# Substitutions in a minibinder against a muconolactone isomerase domain-containing protein

The target was a muconolactone isomerase domain-containing protein from Actinomycetes.

Target sequence: MRKFLAVGHHGPVDPELGLRIADVAVDWISAKLADGTFDCLYSMAGGGRLIVANVADEETLLEMLRAAPDAPREWTLTELFDGIEVIRNYVASMRP

Starting minibinder: MLEKVKKYIKEDDGYNLGQALYVIAHENPEEKDEILKEIAKEIAKNPELKEKAKKGLKGVIEDQSSEKAREAAKELLELLEEIQ

Predicted starting complex, target first:
Amino acid sequence: MRKFLAVGHHGPVDPELGLRIADVAVDWISAKLADGTFDCLYSMAGGGRLIVANVADEETLLEMLRAAPDAPREWTLTELFDGIEVIRNYVASMRP
Amino acid sequence: MLEKVKKYIKEDDGYNLGQALYVIAHENPEEKDEILKEIAKEIAKNPELKEKAKKGLKGVIEDQSSEKAREAAKELLELLEEIQ
Repeated sequence: MRKFLAVGHHGPVDPELGLRIADVAVDWISAKLADGTFDCLYSMAGGGRLIVANVADEETLLEMLRAAPDAPREWTLTELFDGIEVIRNYVASMRP
Repeated sequence: MLEKVKKYIKEDDGYNLGQALYVIAHENPEEKDEILKEIAKEIAKNPELKEKAKKGLKGVIEDQSSEKAREAAKELLELLEEIQ
């Protein structure tokens, strides 16, 4: 499994539409958090979503996000690595 | 839902257009086709709105909108293209 940051912006949500989708969205999010697919999911100020996800690849994550009832239209994906491991590997690579 | 679909077509708001189409499909799975036919007839009454609708619906189909929204958008676009 690889880890990705997904950031998607959508702007303000029509309040009536948001209310009618809310239970479906919460259920979908809760399931992904509960099974460990998402480490976290946050709403961003100004309208958007931030997700840290554990998936096989970017294509798998994008396909999954298309099933979300309230998905932003576009996503920026960035692969994440353990920061301490990255630093330790860099230090190791610098040794003669 | 007709008024919201028209609103977000006019405002060029692809996200909320997709949300409106999602709601139509999700809440009314047995009536979706009839609802979309009615919406298409109303949009087609205004040629300017019809052309904006085609553009907005293509955007929903091409972007990473929800699958239900994309399917509803594709159906509505096909209906609009059939109406003269």

All structures and binding effects described here were inferred by computation, not observed in experiments.

1. The first variant combined N16D and R70L. Binder N16, in helix 2, had hydrogen-bonded to the backbone of target P12 and D14, while binder R70, in helix 5, lay near the like-charged target R66. The pair was computed to be strongly unfavorable, and the starting design remained the current lead. No reliable binding mode emerged. Aspartate lacks the hydrogen-bond donor of asparagine and would bring negative charge close to target D14, which may have outweighed any relief of repulsion at R66.

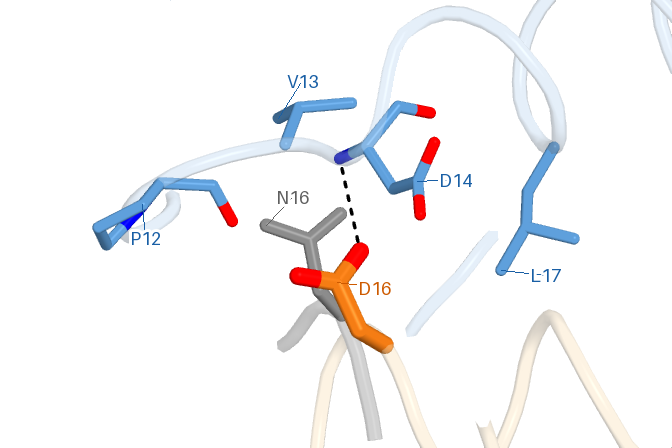
Binder N16D beside target P12, V13, D14 and L17, with the old side chain in gray, the new one in orange and target residues in blue. Dashes in these pictures mark polar contacts in a single prediction; the text counts only contacts that most of the models share.

2. Q64F was paired with R70K. Binder Q64, a loop residue, had rested against target L62 and made a main-chain hydrogen bond with R73; binder R70 faced target R66. The result was computed to be highly unfavorable. F64 only grazed R73, K70 found no stable partner, and binder E67 lost its main-chain bond to R66. The loss of backbone pairing suggested that the loop no longer sat properly on the target.

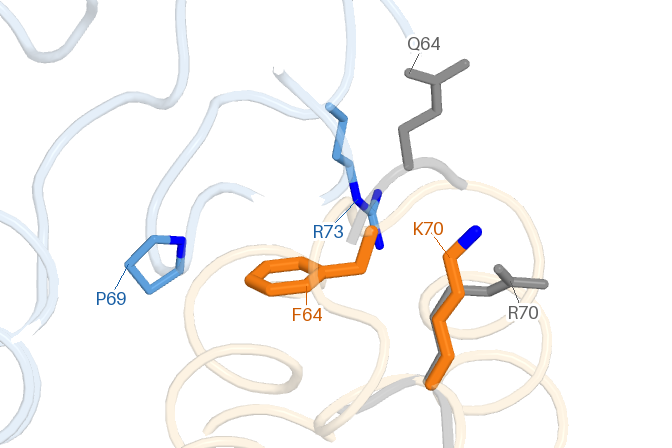
Q64F and R70K near target P69 and R73, with the old binder superimposed on the new pose.

3. Y8H and E27P replaced a helix 1 tyrosine that hydrogen-bonded to target D14 and a helix 2 glutamate that formed a salt bridge with target R20. This variant was computed to be unfavorable. H8 preserved the interactions with D14, but P27 made no lasting contact, and binder K4 drew away from target L17. Proline seemed the likelier cause, since it removed the charge and fits poorly in a helix.

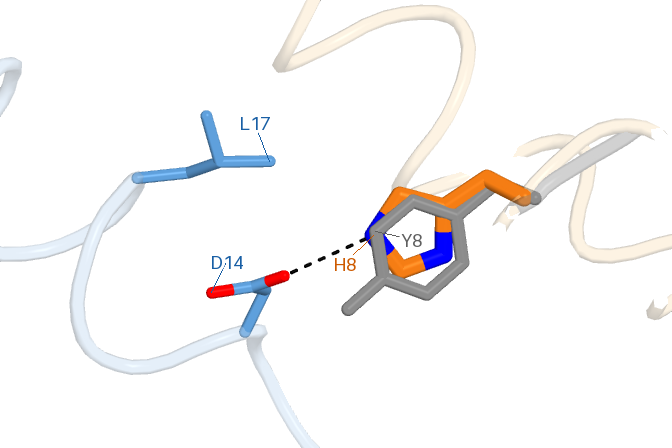
Y8H beside target D14 and L17.

4. V60Y and S66I enlarged two binder residues: V60, in helix 4, had scarcely reached target R73, and the loop residue S66 lay against target P69. Together they were computed to be unfavorable. Y60 leaned on R73 and I66 stayed against P69, but binder Q64 lost its main-chain bond to R73. The added bulk may have displaced the loop.

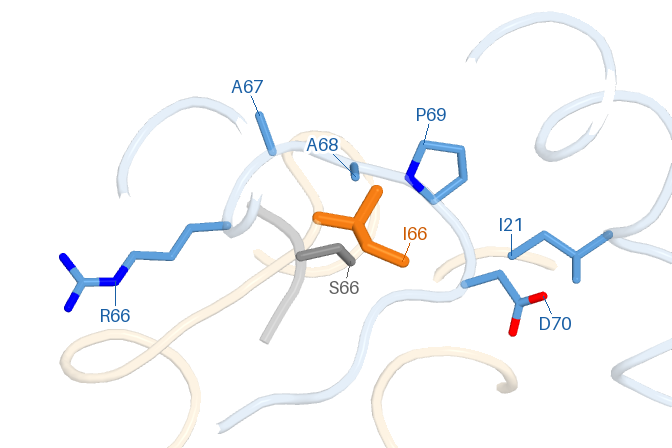
S66I among target I21, R66, P69 and D70.

5. Y15D and Y22V removed two aromatic rings from helix 2. Binder Y15 had contacted target H10 and P72 and hydrogen-bonded to the D70 backbone; Y22 had covered target I21 and P69. The effect was computed to be strongly unfavorable. D15 made only a hydrogen bond to the G11 backbone, and V22 reached only P69. Although binder H26 picked up I21 and P69, the backbone bond from binder G59 to R73 was lost. The smaller side chains probably left too much nonpolar surface uncovered.

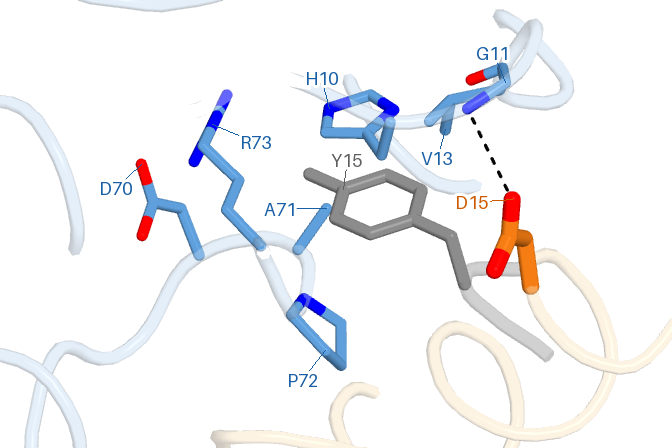
Y15D with target H10, G11, D70, P72 and R73.

6. The next substitutions, both in helix 2, were G14S and A20L. Binder G14 had been in marginal contact with target R73, and binder A20 sat against target L17. The combination was computed to be very unfavorable. S14 hydrogen-bonded to R73, but the bond between binder G59 and R73 disappeared. L20 kept L17, which gained binder Y8 as a neighbor but lost M1 and K4. Both sites may have had little room for a larger side chain.

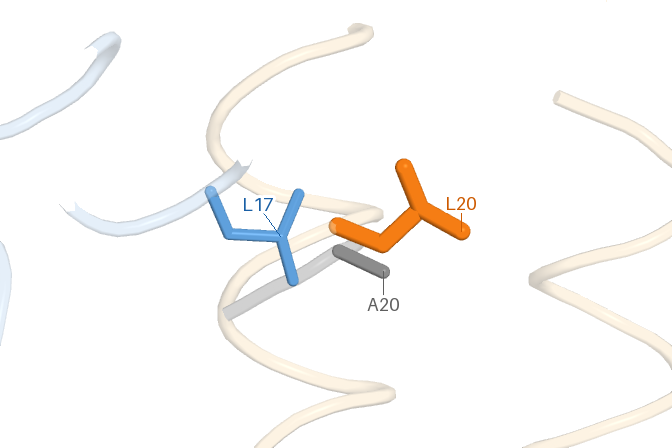
A20L next to target L17.

7. K4Y was tested with G59M. Binder K4, in helix 1, had formed salt bridges with target D14 and E16 and touched L17; G59, in helix 4, had bonded to target R73 through its backbone. This pairing was computed to be highly unfavorable. The binder could not be placed with confidence. Loss of the positive charge and crowding near R73 were both plausible causes.

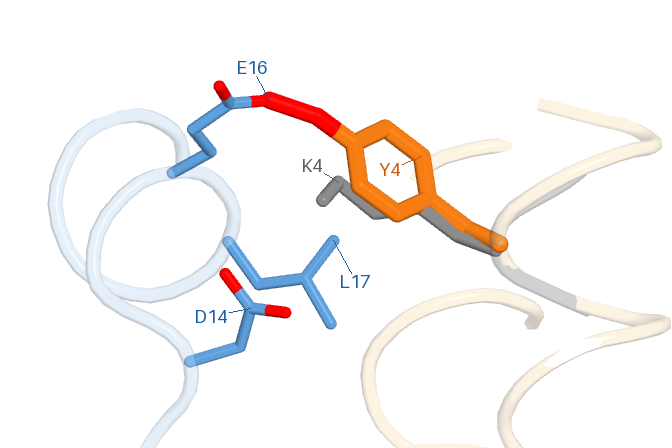
K4Y beside target D14, E16 and L17.

8. K4L replaced the same salt-bridging lysine, while Q19Y replaced a helix 2 glutamine lying against target L17, I21 and D70. The variant was computed to be strongly unfavorable. L4 touched E16 and L17 without charge pairing, though binder K7 took up a salt bridge to D14. Y19 extended to A71 and P72 and hydrogen-bonded to the backbone of D70 and A71. The binder shifted, however, separating its Y22 from target I21 and its V23 from R20. The large ring may have won its contacts by pushing helix 2 out of place.

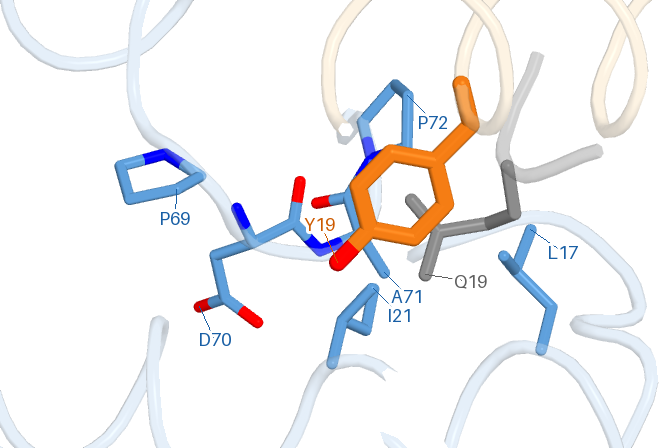
Q19Y among target L17, I21, D70, A71 and P72.

9. G14V and S65Y altered two binder residues at the fringe of target R73; the loop residue S65 had also brushed target R66. They were computed to be unfavorable. Both new side chains pressed against R73, and its bond to the binder G59 backbone was lost. That bond had also broken in the G14S variant, suggesting that a side chain at position 14 disturbs the seating of this arginine.

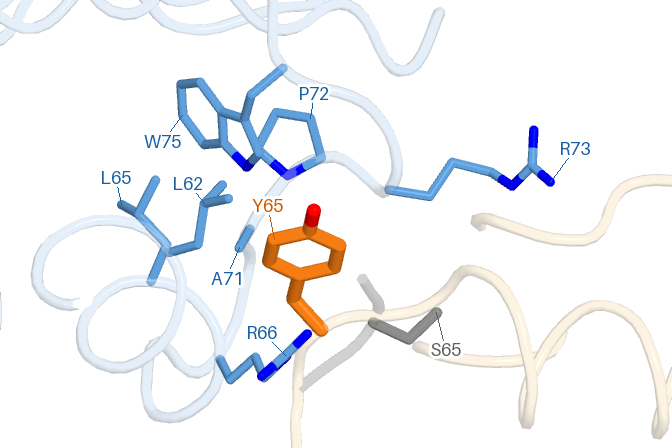
S65Y near target L62, R66, P72, R73 and W75.

10. Y15H and E27A changed the binder tyrosine beside target H10, D70 and P72 and the glutamate paired with target R20. The outcome was computed to be very unfavorable. No dependable complex was obtained, so the cause remained uncertain. Histidine offers a smaller, more polar ring, and alanine cannot form a salt bridge; either could have mattered.

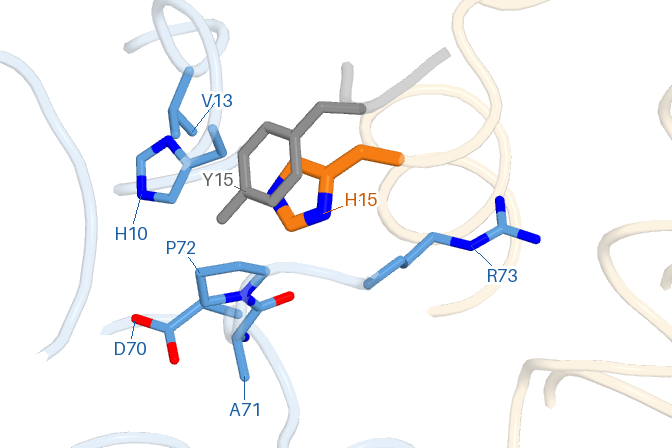
Y15H with target H10, V13, D70 and P72.

11. E27K reversed the binder charge that had paired with target R20, and S65N lengthened the loop serine at the edge of target R66 and R73. This variant was computed to be strongly unfavorable. Its position on the target was unresolved. Lysine would be expected to repel R20, although the share due to N65 could not be separated.

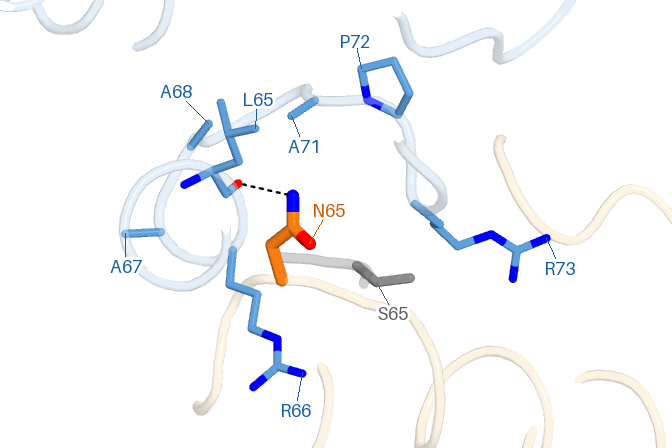
S65N near target R66, P72 and R73.

12. K4L was combined with D63Y. Binder K4 had paired with target D14 and E16, and the loop residue D63 with target R73, despite lying near the like-charged E74. The double substitution was computed to be highly unfavorable. L4 touched only E16, and Y63 lay against R73 with no salt bridge. Binder K7 again paired with D14, and S65 bonded to the P72 backbone, but Q64 lost its main-chain bond to R73. These gains apparently could not offset removing charge pairs at both ends of the interface.

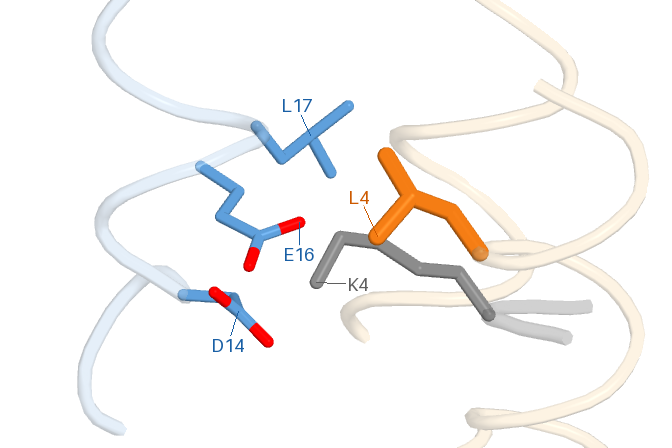
K4L beside target D14, E16 and L17.

13. Y15E and S66M replaced the binder ring that contacted target H10, D70 and P72 and the loop serine against target P69. Their joint effect was computed to be very unfavorable. The prediction settled on no trustworthy arrangement. As with Y15D, an acid had replaced an aromatic ring near target D70, where it would probably be repelled and cover the surface poorly.

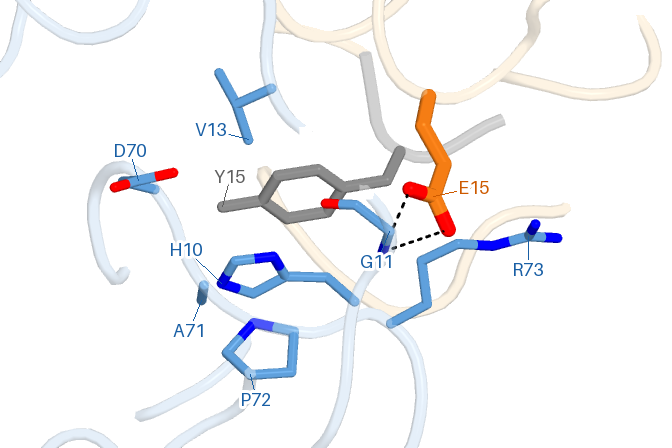
Y15E with target H10, V13, D70 and P72.

14. Y22H was paired with R70Q. Binder Y22 had covered target I21 and P69, and binder R70 had stood near the positive charge of target R66. The pair was computed to be strongly unfavorable. No convincing binding mode was found. Histidine may have been too small and polar for the I21 and P69 patch, and removing the charge at position 70 did not rescue the variant.

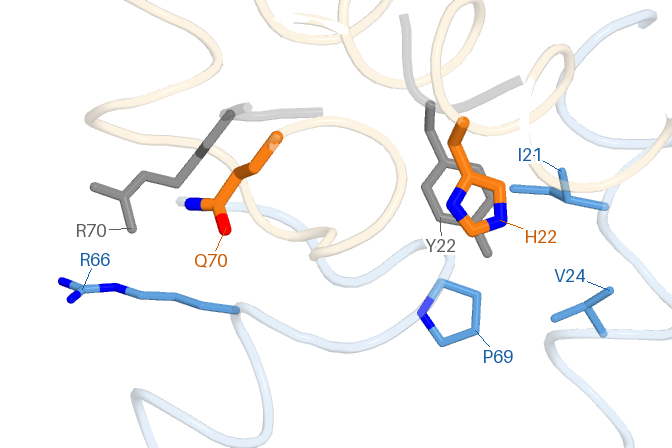
Y22H and R70Q with target I21, V24, R66 and P69.

15. Q19R and E27D changed the binder glutamine against target L17, I21 and D70 and shortened the acid paired with target R20. The result was computed to be highly unfavorable. D27 kept the salt bridge. R19 formed a new one with D70 but left L17, and the hydrogen bond of binder Y15 moved from the D70 backbone to its side chain. A long, charged residue probably suited this largely nonpolar site poorly, even with an acid within reach.

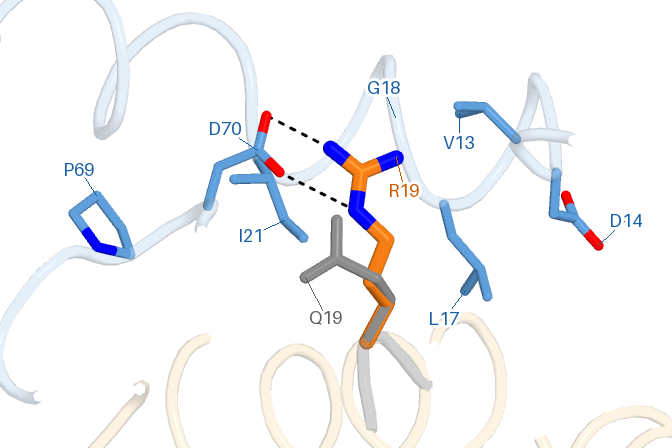
Q19R among target L17, I21, P69 and D70.

16. K4N and Y15H replaced the binder lysine paired with target D14 and E16 and the tyrosine beside target H10, D70 and P72. This combination was computed to be very unfavorable. As in the earlier Y15H variant, the binder had no well-defined placement. Histidine at position 15 was therefore suspect, though neutral asparagine also forfeited the charge pairing at position 4.

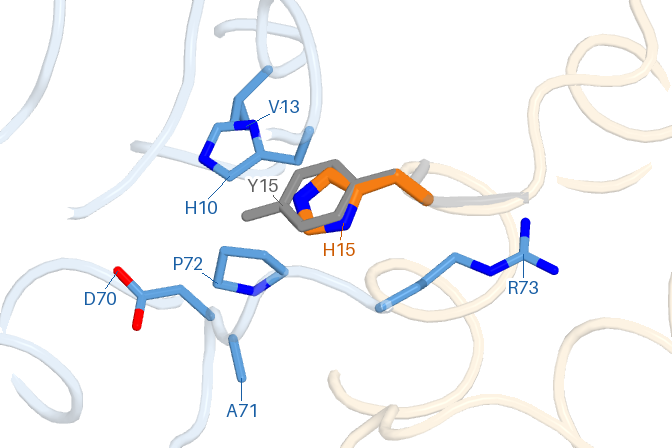
Y15H beside target H10, D70, P72 and R73.

17. Y15F and Q19V were made together in helix 2. Binder Y15 had touched target H10 and P72 and bonded to the D70 backbone, while Q19 had touched L17, I21 and D70. The variant was computed to be favorable and became the current lead. F15 rested against H10, V13 and D70 without the hydrogen bond, and V19 retained L17 and I21. Binder K4 lost contact with L17, V23 lost I21, and E67 came near the like-charged target E63. A better nonpolar fit probably outweighed these costs, but neither substitution could be credited alone.

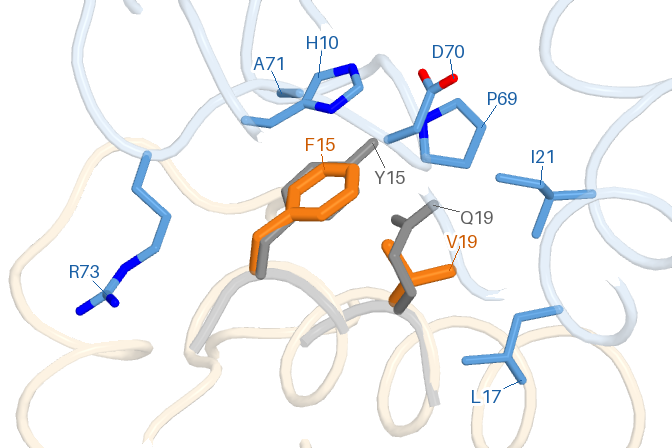
Y15F and Q19V with target H10, L17, I21 and D70.

18. E27D and R70H were introduced into the new lead, where binder E27 paired with target R20 and binder R70 still faced target R66. They were computed to be favorable, and this variant became the current lead, carrying F15 and V19 forward. D27 maintained the salt bridge, while H70 lay against R66 and hydrogen-bonded to it. Binder F15 now reached R73, and Q64 gained contact with E74 and a bond to the W75 backbone. Exchanging repulsion for a hydrogen bond was a plausible explanation, although H70 was not tested alone. The presence of D27 here also pointed to R19 as the main liability in variant 15.

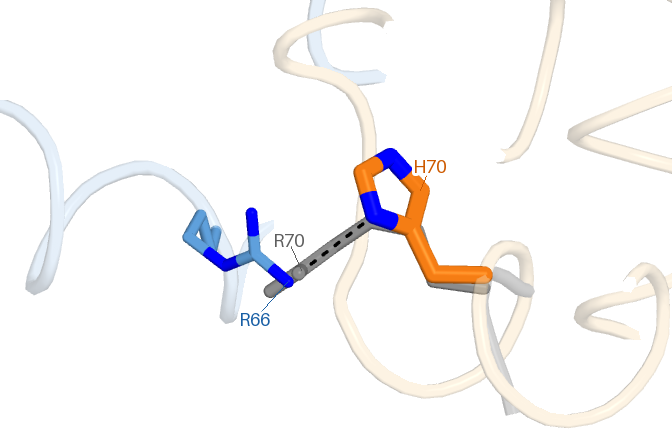
R70H next to target R66.

19. F15W and A20D were applied to that lead. Binder F15 had contacted target H10, V13, D70 and R73, and A20 had contacted L17. The change was computed to be strongly unfavorable, and the current lead was kept. W15 preserved the ring's contacts, added G11 and hydrogen-bonded to the A71 backbone. D20 remained against L17, while binder M1 lost L17 and K4 no longer nestled against D14. Placing a charge against leucine was the likelier penalty, though the larger ring may have contributed.

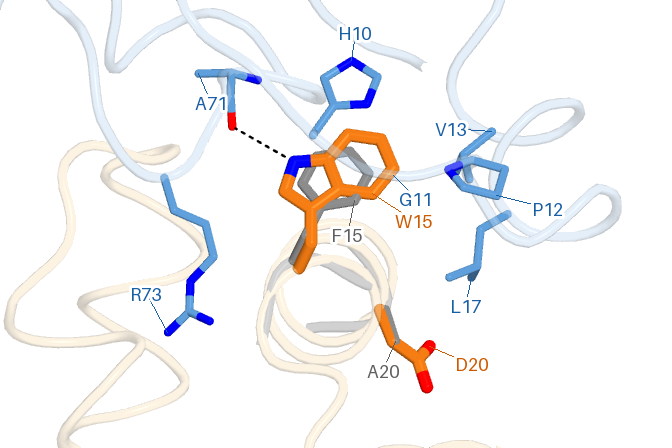
F15W and A20D with target H10, G11, V13, L17, A71 and R73.

The best design was variant 18, carrying Y15F, Q19V, E27D and R70H. It was computed to be far more favorable than the starting design, and its interface was predicted with confidence.

Final minibinder: MLEKVKKYIKEDDGFNLGVALYVIAHDNPEEKDEILKEIAKEIAKNPELKEKAKKGLKGVIEDQSSEKAHEAAKELLELLEEIQ

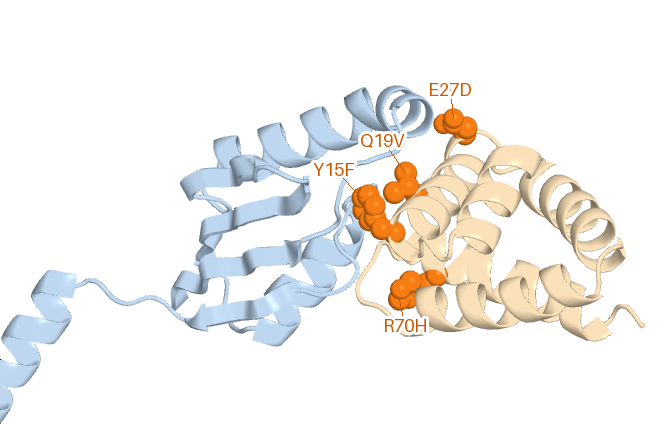
The final complex, with the target in pale blue, the binder in pale orange and the side chains that differ from the start as orange spheres.

Because substitutions came in pairs, preferences at single positions remained inferences. The predictions favored a nonpolar center on binder helix 2: phenylalanine at 15 against target H10, V13, D70 and R73, compact valine at 19 against L17 and I21, alanine at 20 against L17, and tyrosine at 22 over I21 and P69.

Around this center, they favored complementary polar groups: binder K4 for target D14 and E16, Y8 for D14, N16 for the P12 and D14 backbone, an acid at 27 for R20, D63 for R73, and histidine at 70 for R66. The best design also preserved the backbone bonds from binder G59 and Q64 to R73 and from E67 to R66.

The predictions argued against removing the salt bridges, placing charged residues at binder positions 15, 19 or 20, shrinking Y22, and adding bulk at 14, 19, 20 or around the loop that meets target R73. Extra contacts were generally not predicted to help when they displaced existing ones.